Tuning a minibinder against a gammaproteobacterial integrase

The surface covered by this binder was the exposed edge of a beta sheet in an integrase from Gammaproteobacteria, together with a lysine-bearing loop, a small hydrophobic patch and several charged side chains on the sheet. The binder was an 83-residue, mostly helical protein. All the structures described here, and all the gains, losses and ties, were computed rather than measured.

Target sequence: MAVNLTETAIRALKAKKTSFYVWSNSSQRGTGRLGVKVQSSGSKIFYFRYYVEKGKKERFIQLGIWPEMKLATANELAKKYGAWLIEGKDPQAELERQQFAEQQRIQLHQSQGSLKH

Starting binder sequence: SRTRRRVREALSEVADDPEALEYIRSMAEAALGVEPGLKVRPDFDDIEDPRVAARVRAVIEQFFDEEGQASREALRAMVELAQ

In silico complex, binder last:
């Protein structure tokens, strides 16, 4: 029953009057889904869809634009975010935390030449 | 067929709105053009008029759900009857 996206399937998608999403079937409940949004312009954008608030609120994270972002990369991100969901973590919050921690690491590194601890 | 009758009844709710019918037909065509087994979800946020979007959603959601797929019979009926 589970059908995964393939590069061939993505390439074959055609634009229509309105945008639409094509989603793979999730193999595990609560791990979110990878999909491709086909815009009316013809652009194809990877998205990760998941739910918060006990399934009451749907959220999307834009991953990248096909074909610059390859399906393999999009799958790796979806797997990472799905793992966060299993741990009870919100992927958007985790991404923000990682960005903040990286900025602090860069700032500390840039200051190391003046201080010794 | 029961499916064709259900589609006809649902489309009758928007028969007075050619714009809604065109969106519904386009969404059904999009789903028919995708490999069987992949789930297609129309993006109603692209419909500028929120009244039209709500009417399109009300019809489409009778045949699409978050966990299943519209039958190809229903999709073909939508394309045929939403002319």
């Amino acid at each position: 029953m589970a059908v995964n996206l393939t590069e061939t399937a993505i390439r074959a998608l055609k634009a229509k009057k309105t945008s639409f999403y094509v989603w793979s079937n999730s193999s595990q409940r609560g791990t979110g889904r990878l999909g491709v949004k086909v815009q009316s312009s013809g652009s194809k954008i990877f998205y990760f869809r998941y739910y918060v608030e006990k399934g009451k609120k749907e959220r999307f994270i834009q991953l990248g634009i096909w074909p610059e972002m390859k399906l393999a990369t999009a799958n790796e991100l979806a797997k990472k975010y799905g793992a966060w969901l299993i741990e009870g973590k919100d992927p958007q919050a985790e991404l923000e935390r990682q960005q903040f921690a990286e900025q602090q690491r860069i700032q500390l590194h840039q200051s190391q030449g003046s201080l010794k601890h | 067929s029961r499916t064709r009758r259900r589609v006809r009844e649902a489309l009758s709710e928007v028969a007075d709105d050619p714009e809604a019918l065109e969106y519904i037909r386009s969404m059904a065509e999009a789903a028919l053009g995708v490999e069987p087994g992949l789930k297609v979800r129309p993006d109603f946020d692209d419909i500028e008029d929120p009244r039209v979007a709500a009417r399109v959603r009300a019809v489409i959601e009778q045949f699409f759900d978050e966990e299943g797929q519209a039958s190809r019979e229903a999709l073909r009926a939508m394309v045929e009857l939403a002319q």

At the start, a short binder strand lay along the sheet edge, where binder Lys39, Arg41 and the nearby Asp43 made backbone hydrogen bonds with target Trp23, Tyr21 and Ser19, respectively. The binder's second helix rested against target Lys16, Lys17, Thr18 and Phe20, and binder Leu38 met target Val3, Leu5 and Val22. Each round made one replacement in the baseline, meaning the best design up to that point.

In round 1, with A30L, predicted binding came out far weaker than for the baseline. Binder Ala30, in the second helix, lay against target Lys16 and Phe20. Leucine touched the same residues, but binder Ser26 lost its hydrogen bond to target Lys17, and binder Val34 and Val40 lost hydrophobic contacts. The larger side chain probably pushed the helix away.

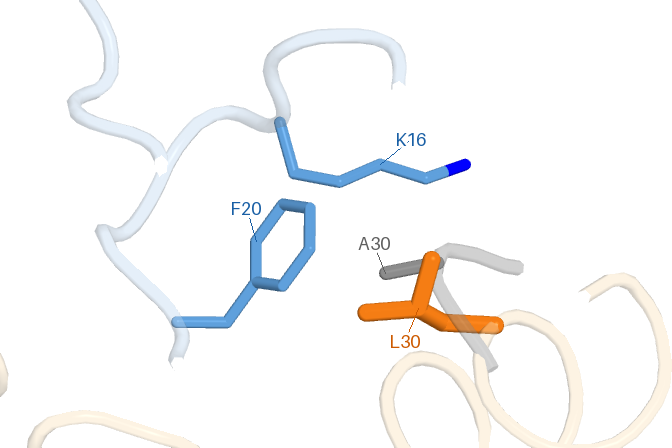
A30L beside target Lys16 and Phe20, with the old side chain gray, the new one orange and target residues blue. Dashes in these pictures mark polar contacts in a single prediction; the text goes by what most predictions agree on, which may be fewer bonds.

Round 2 set E67I against the baseline, and the two were predicted to bind about equally. Binder Glu67, in a loop, had formed a salt bridge with target Arg33, whereas isoleucine found no lasting partner. The bridge apparently added little, as is common when water competes for both charges. Glutamate stayed.

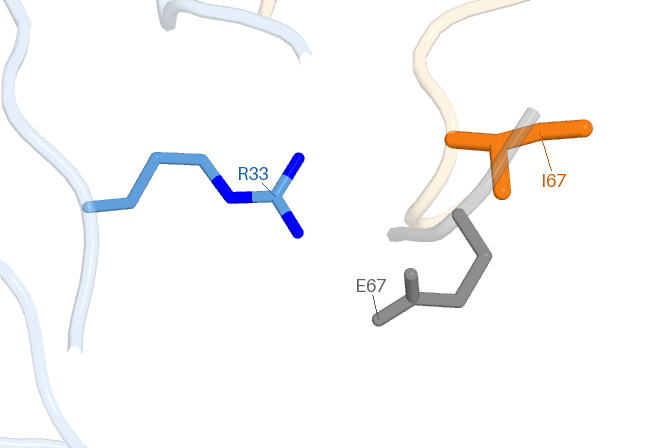
E67I shown with target Arg33.

For K39F, in round 3, the computed affinity declined sharply. Phenylalanine preserved the binder strand's backbone bond to target Trp23 and added contacts with target Asn25 and Arg33. These contacts did not explain the loss, but they showed that touching more of the target need not improve a prediction.

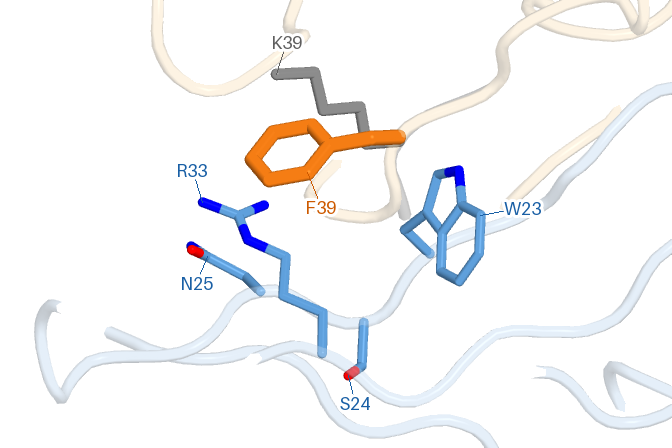
K39F shown with target Trp23, Ser24, Asn25 and Arg33.

Round 4 brought P36V, which made no real difference to predicted binding and was not kept. Both proline and valine only grazed target Val3 from this binder loop, so there was probably little interaction to gain or lose.

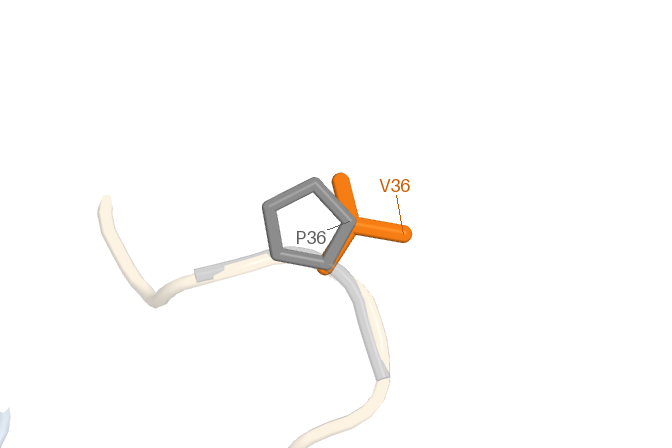
P36V, with no target residue close enough to be drawn.

With L38I in place in round 5, the binder fell far short of the baseline in predicted binding. Binder Leu38 had reached from a loop into the patch of target Val3, Leu5 and Val22. The isoleucine variant could not be placed reliably on the target, leaving no contacts to compare. Isoleucine branches closer to the backbone, and that shape may have fitted poorly.

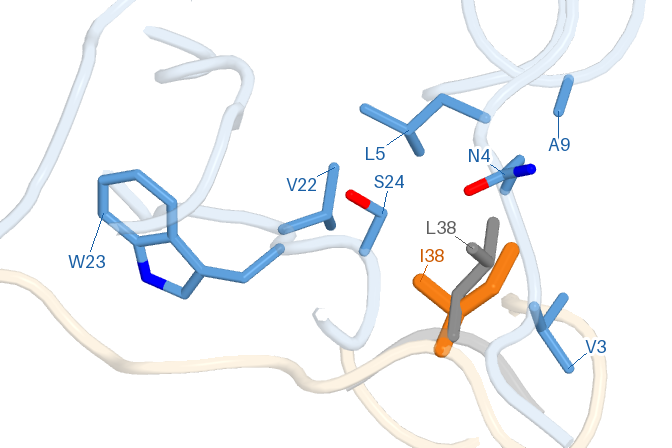
L38I among target residues including Val3, Leu5 and Val22.

In round 6, with A53R, predicted binding came out stronger, and the variant became the baseline. Position 53 sat in the binder's third helix, where neither alanine nor arginine kept up any contact with the target. The interface contacts therefore offered no explanation.

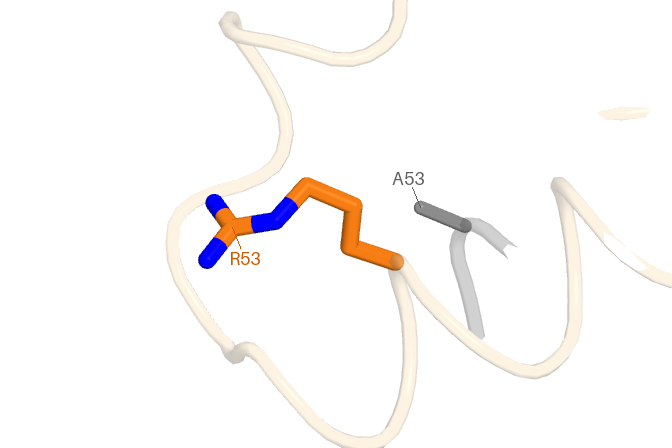
A53R, with no target residue near enough to appear.

Round 7 compared S26R with this new baseline, and the variant was predicted to bind far more weakly. Binder Ser26, in the second helix, had hydrogen-bonded to the backbone of target Lys17. With arginine, no dependable arrangement of the complex emerged. A long, positive side chain may have been hard to accommodate so close to the target's lysines.

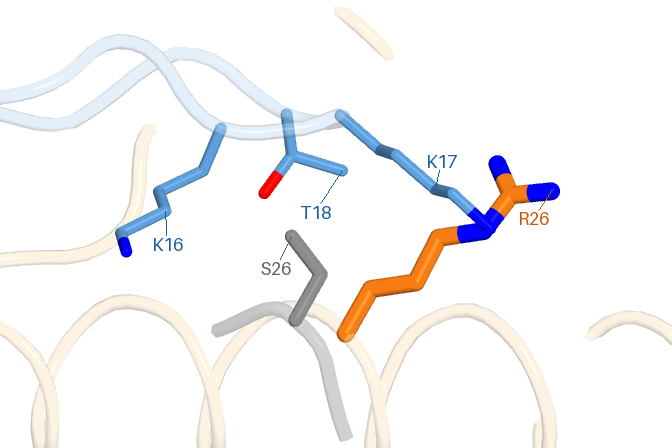
S26R shown with target Lys16, Lys17 and Thr18.

For R41Q, in round 8, the computed affinity improved. Arg41, on the binder strand, had formed a salt bridge with target Glu58 but also sat near the like charge of target Arg49. Glutamine kept the backbone bond to target Tyr21 and hydrogen-bonded to target Trp23, Arg49 and Glu58. A neutral amide both donates and accepts hydrogen bonds, which likely suited this site of mixed charge. The replacement was carried forward.

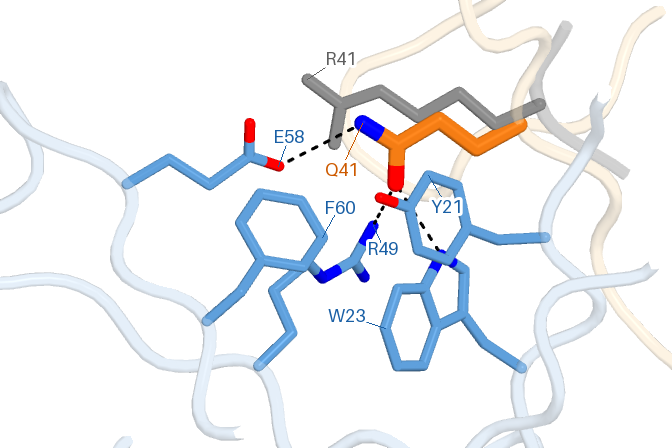
R41Q shown with target Tyr21, Trp23, Arg49, Glu58 and Phe60.

Round 9 brought K39L, and the consequence was a gain in predicted binding. In the baseline, binder Lys39 paired with the backbone of target Trp23 and touched target Asn25. Leucine did both and also lay against target Trp23 and Arg33. Nearby, the backbone of binder Gly37 gained a hydrogen bond to target Asn25, while binder Val40 left target Phe20. Nonpolar contact with the tryptophan plausibly helped, since phenylalanine had lacked it. Leu39 joined the baseline.

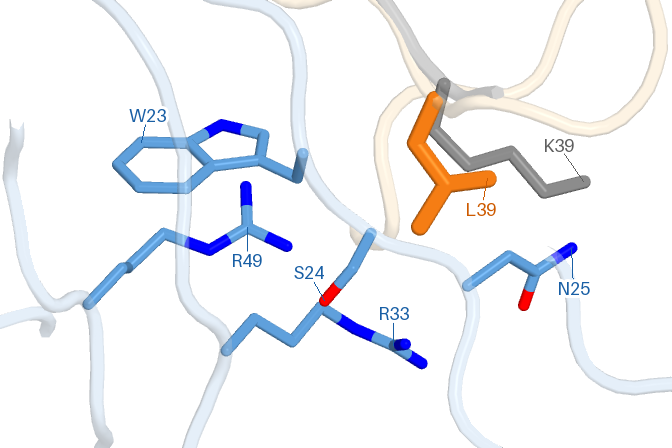
K39L shown with target Trp23, Asn25, Arg33 and Arg49.

With L38N in place in round 10, the binder was predicted to underperform the baseline. Asparagine in this loop still touched target Val3 but no longer reached target Leu5 or Val22. Although it resembles leucine in outline, its polar amide was probably a poor partner for a hydrophobic patch.

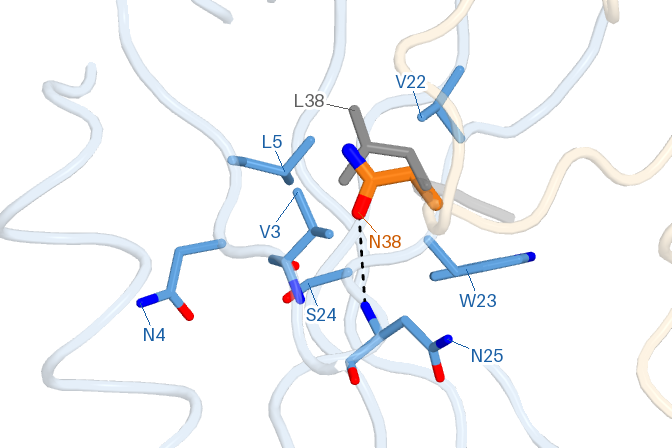
L38N among target residues including Val3, Leu5 and Val22.

In round 11, with L38I applied to the updated baseline, predicted binding came out far weaker. This time the contacts could be read: isoleucine met target Val3 and Val22 but missed target Leu5, and binder Val34 also parted from target Val22. The patch seemed to need leucine's shape as well as its hydrophobicity.

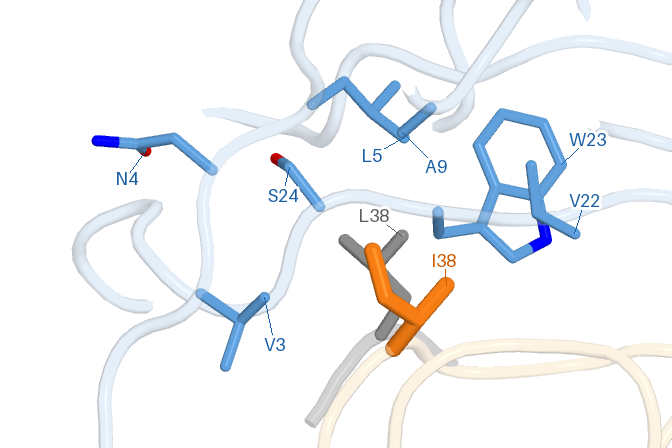
L38I with target residues including Val3, Leu5, Ala9 and Val22.

Round 12 set L39T against the baseline, and the variant was predicted to bind more weakly. Threonine maintained the strand's backbone bond but gave up the side-chain contacts with target Trp23, Asn25 and Arg33. Binder Val40 returned to target Phe20, evidently without making up the difference. Threonine generally suits strands, but here it was probably too short.

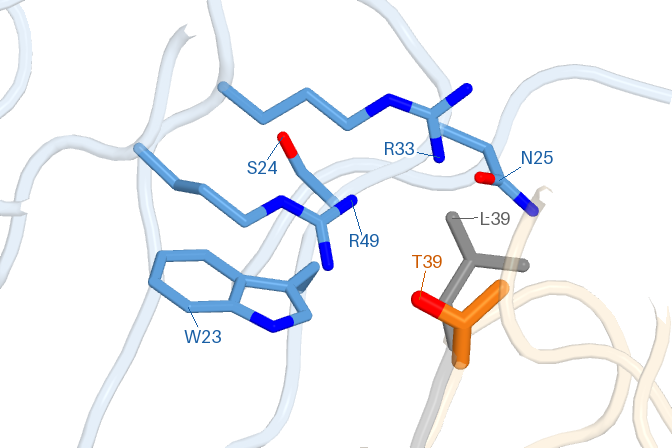
L39T shown with target Trp23, Asn25, Arg33 and Arg49.

For S26N, in round 13, the computed affinity held steady. Asparagine preserved the hydrogen bond from the binder helix to the backbone of target Lys17 and added contact with target Lys16 and Lys17. Another small polar residue could apparently do the same job, though without a clear benefit, so serine stayed.

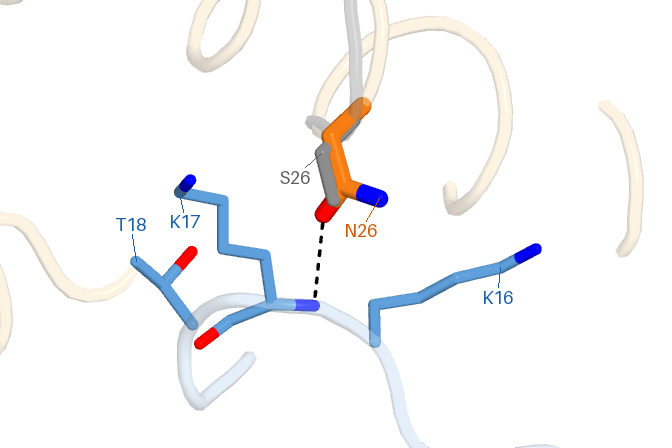
S26N shown with target Lys16, Lys17 and Thr18.

Round 14 brought S26L, and the consequence was a loss in predicted binding. Leucine leaned on target Lys17, but its side chain could not hydrogen-bond to that residue's backbone, and binder Glu22 lost its own contact with the lysine. Taken together, the variants at this position suggested a need for a compact hydrogen-bonding group.

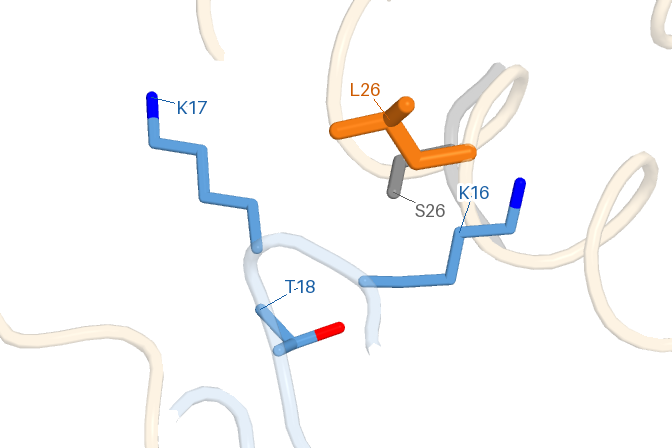
S26L shown with target Lys16, Lys17 and Thr18.

With E29R in place in round 15, the binder was predicted to underperform the baseline by a wide margin. Binder Glu29, in the second helix, had only brushed target Lys16, and arginine made no lasting contact. Yet binder Tyr23 and Ser26 lost their interactions with target Lys17, and binder Ala30 left target Lys16. Reversing the charge near these lysines may have repelled the loop from the helix.

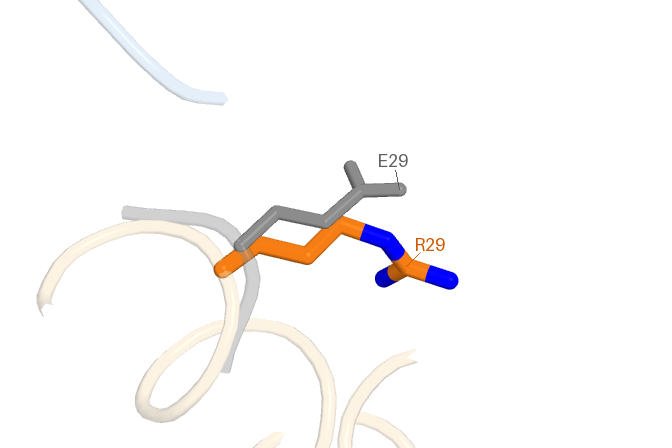
E29R, with no target residue close enough to be drawn.

In round 16, with L39E, predicted binding came out about equal to the baseline, and leucine stayed. Glutamate kept both the backbone bond and the side-chain contact with target Trp23. It exchanged leucine's packing against target Asn25 and Arg33 for salt bridges with target Arg33 and Arg49. Charge pairing seemed to compensate for the packing it replaced.

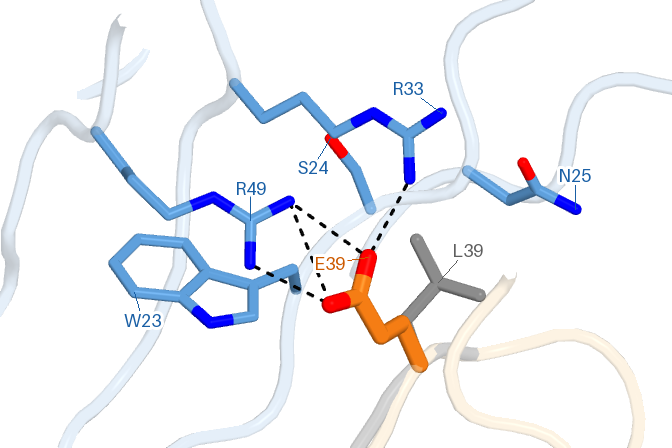
L39E shown with target Trp23, Asn25, Arg33 and Arg49.

Round 17 compared L39F with the baseline, and the variant was predicted to bind more weakly. Phenylalanine retained the strand pairing and touched target Asn25 and Arg33, but it did not lie against target Trp23, and binder Gly37 lost its hydrogen bond to target Asn25. Only leucine and glutamate had made side-chain contact with the tryptophan, which may be why they fared best here.

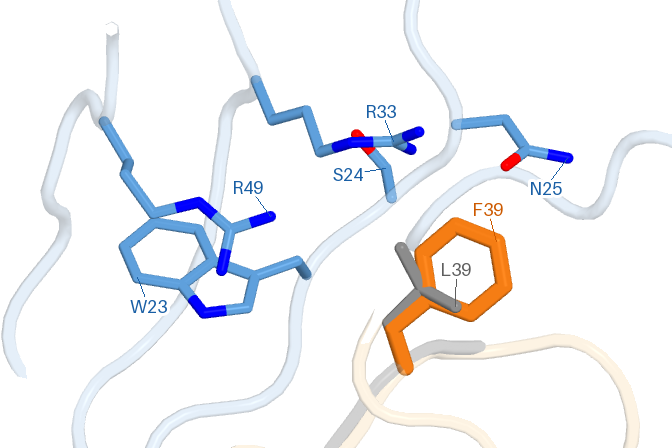
L39F shown with target Trp23, Asn25, Arg33 and Arg49.

The best design overall was the one from round 9, carrying A53R, R41Q and K39L. It was predicted to bind far better than the starting design, and its interface was modelled with confidence.

Final binder sequence: SRTRRRVREALSEVADDPEALEYIRSMAEAALGVEPGLLVQPDFDDIEDPRVRARVRAVIEQFFDEEGQASREALRAMVELAQ

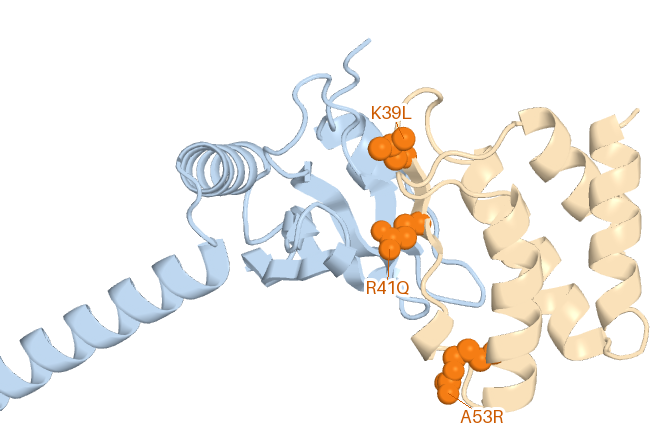
The whole final complex, with the target pale blue, the binder pale orange and the side chains that differ from the start as orange spheres.

Against this target, the predictions favored a binder whose backbone paired with target Ser19, Tyr21 and Trp23, with the side chains along that stretch matched to their surroundings. At binder position 38 they favored leucine for the patch of target Val3, Leu5 and Val22, over both isoleucine and asparagine. At binder position 39 they favored leucine or glutamate, which lay against target Trp23, over lysine, threonine or phenylalanine. At binder position 41, neutral glutamine was preferred to arginine between target Arg49 and Glu58.

Along the binder's second helix, the predictions favored serine or asparagine at position 26 to bond with the backbone of target Lys17, glutamate at 29 and a small alanine at 30. Bulky or positive side chains facing the target's lysine loop were best avoided. Binder positions 36 and 67 each tolerated the one replacement tried, and arginine was favored at binder position 53 for reasons the contacts did not reveal.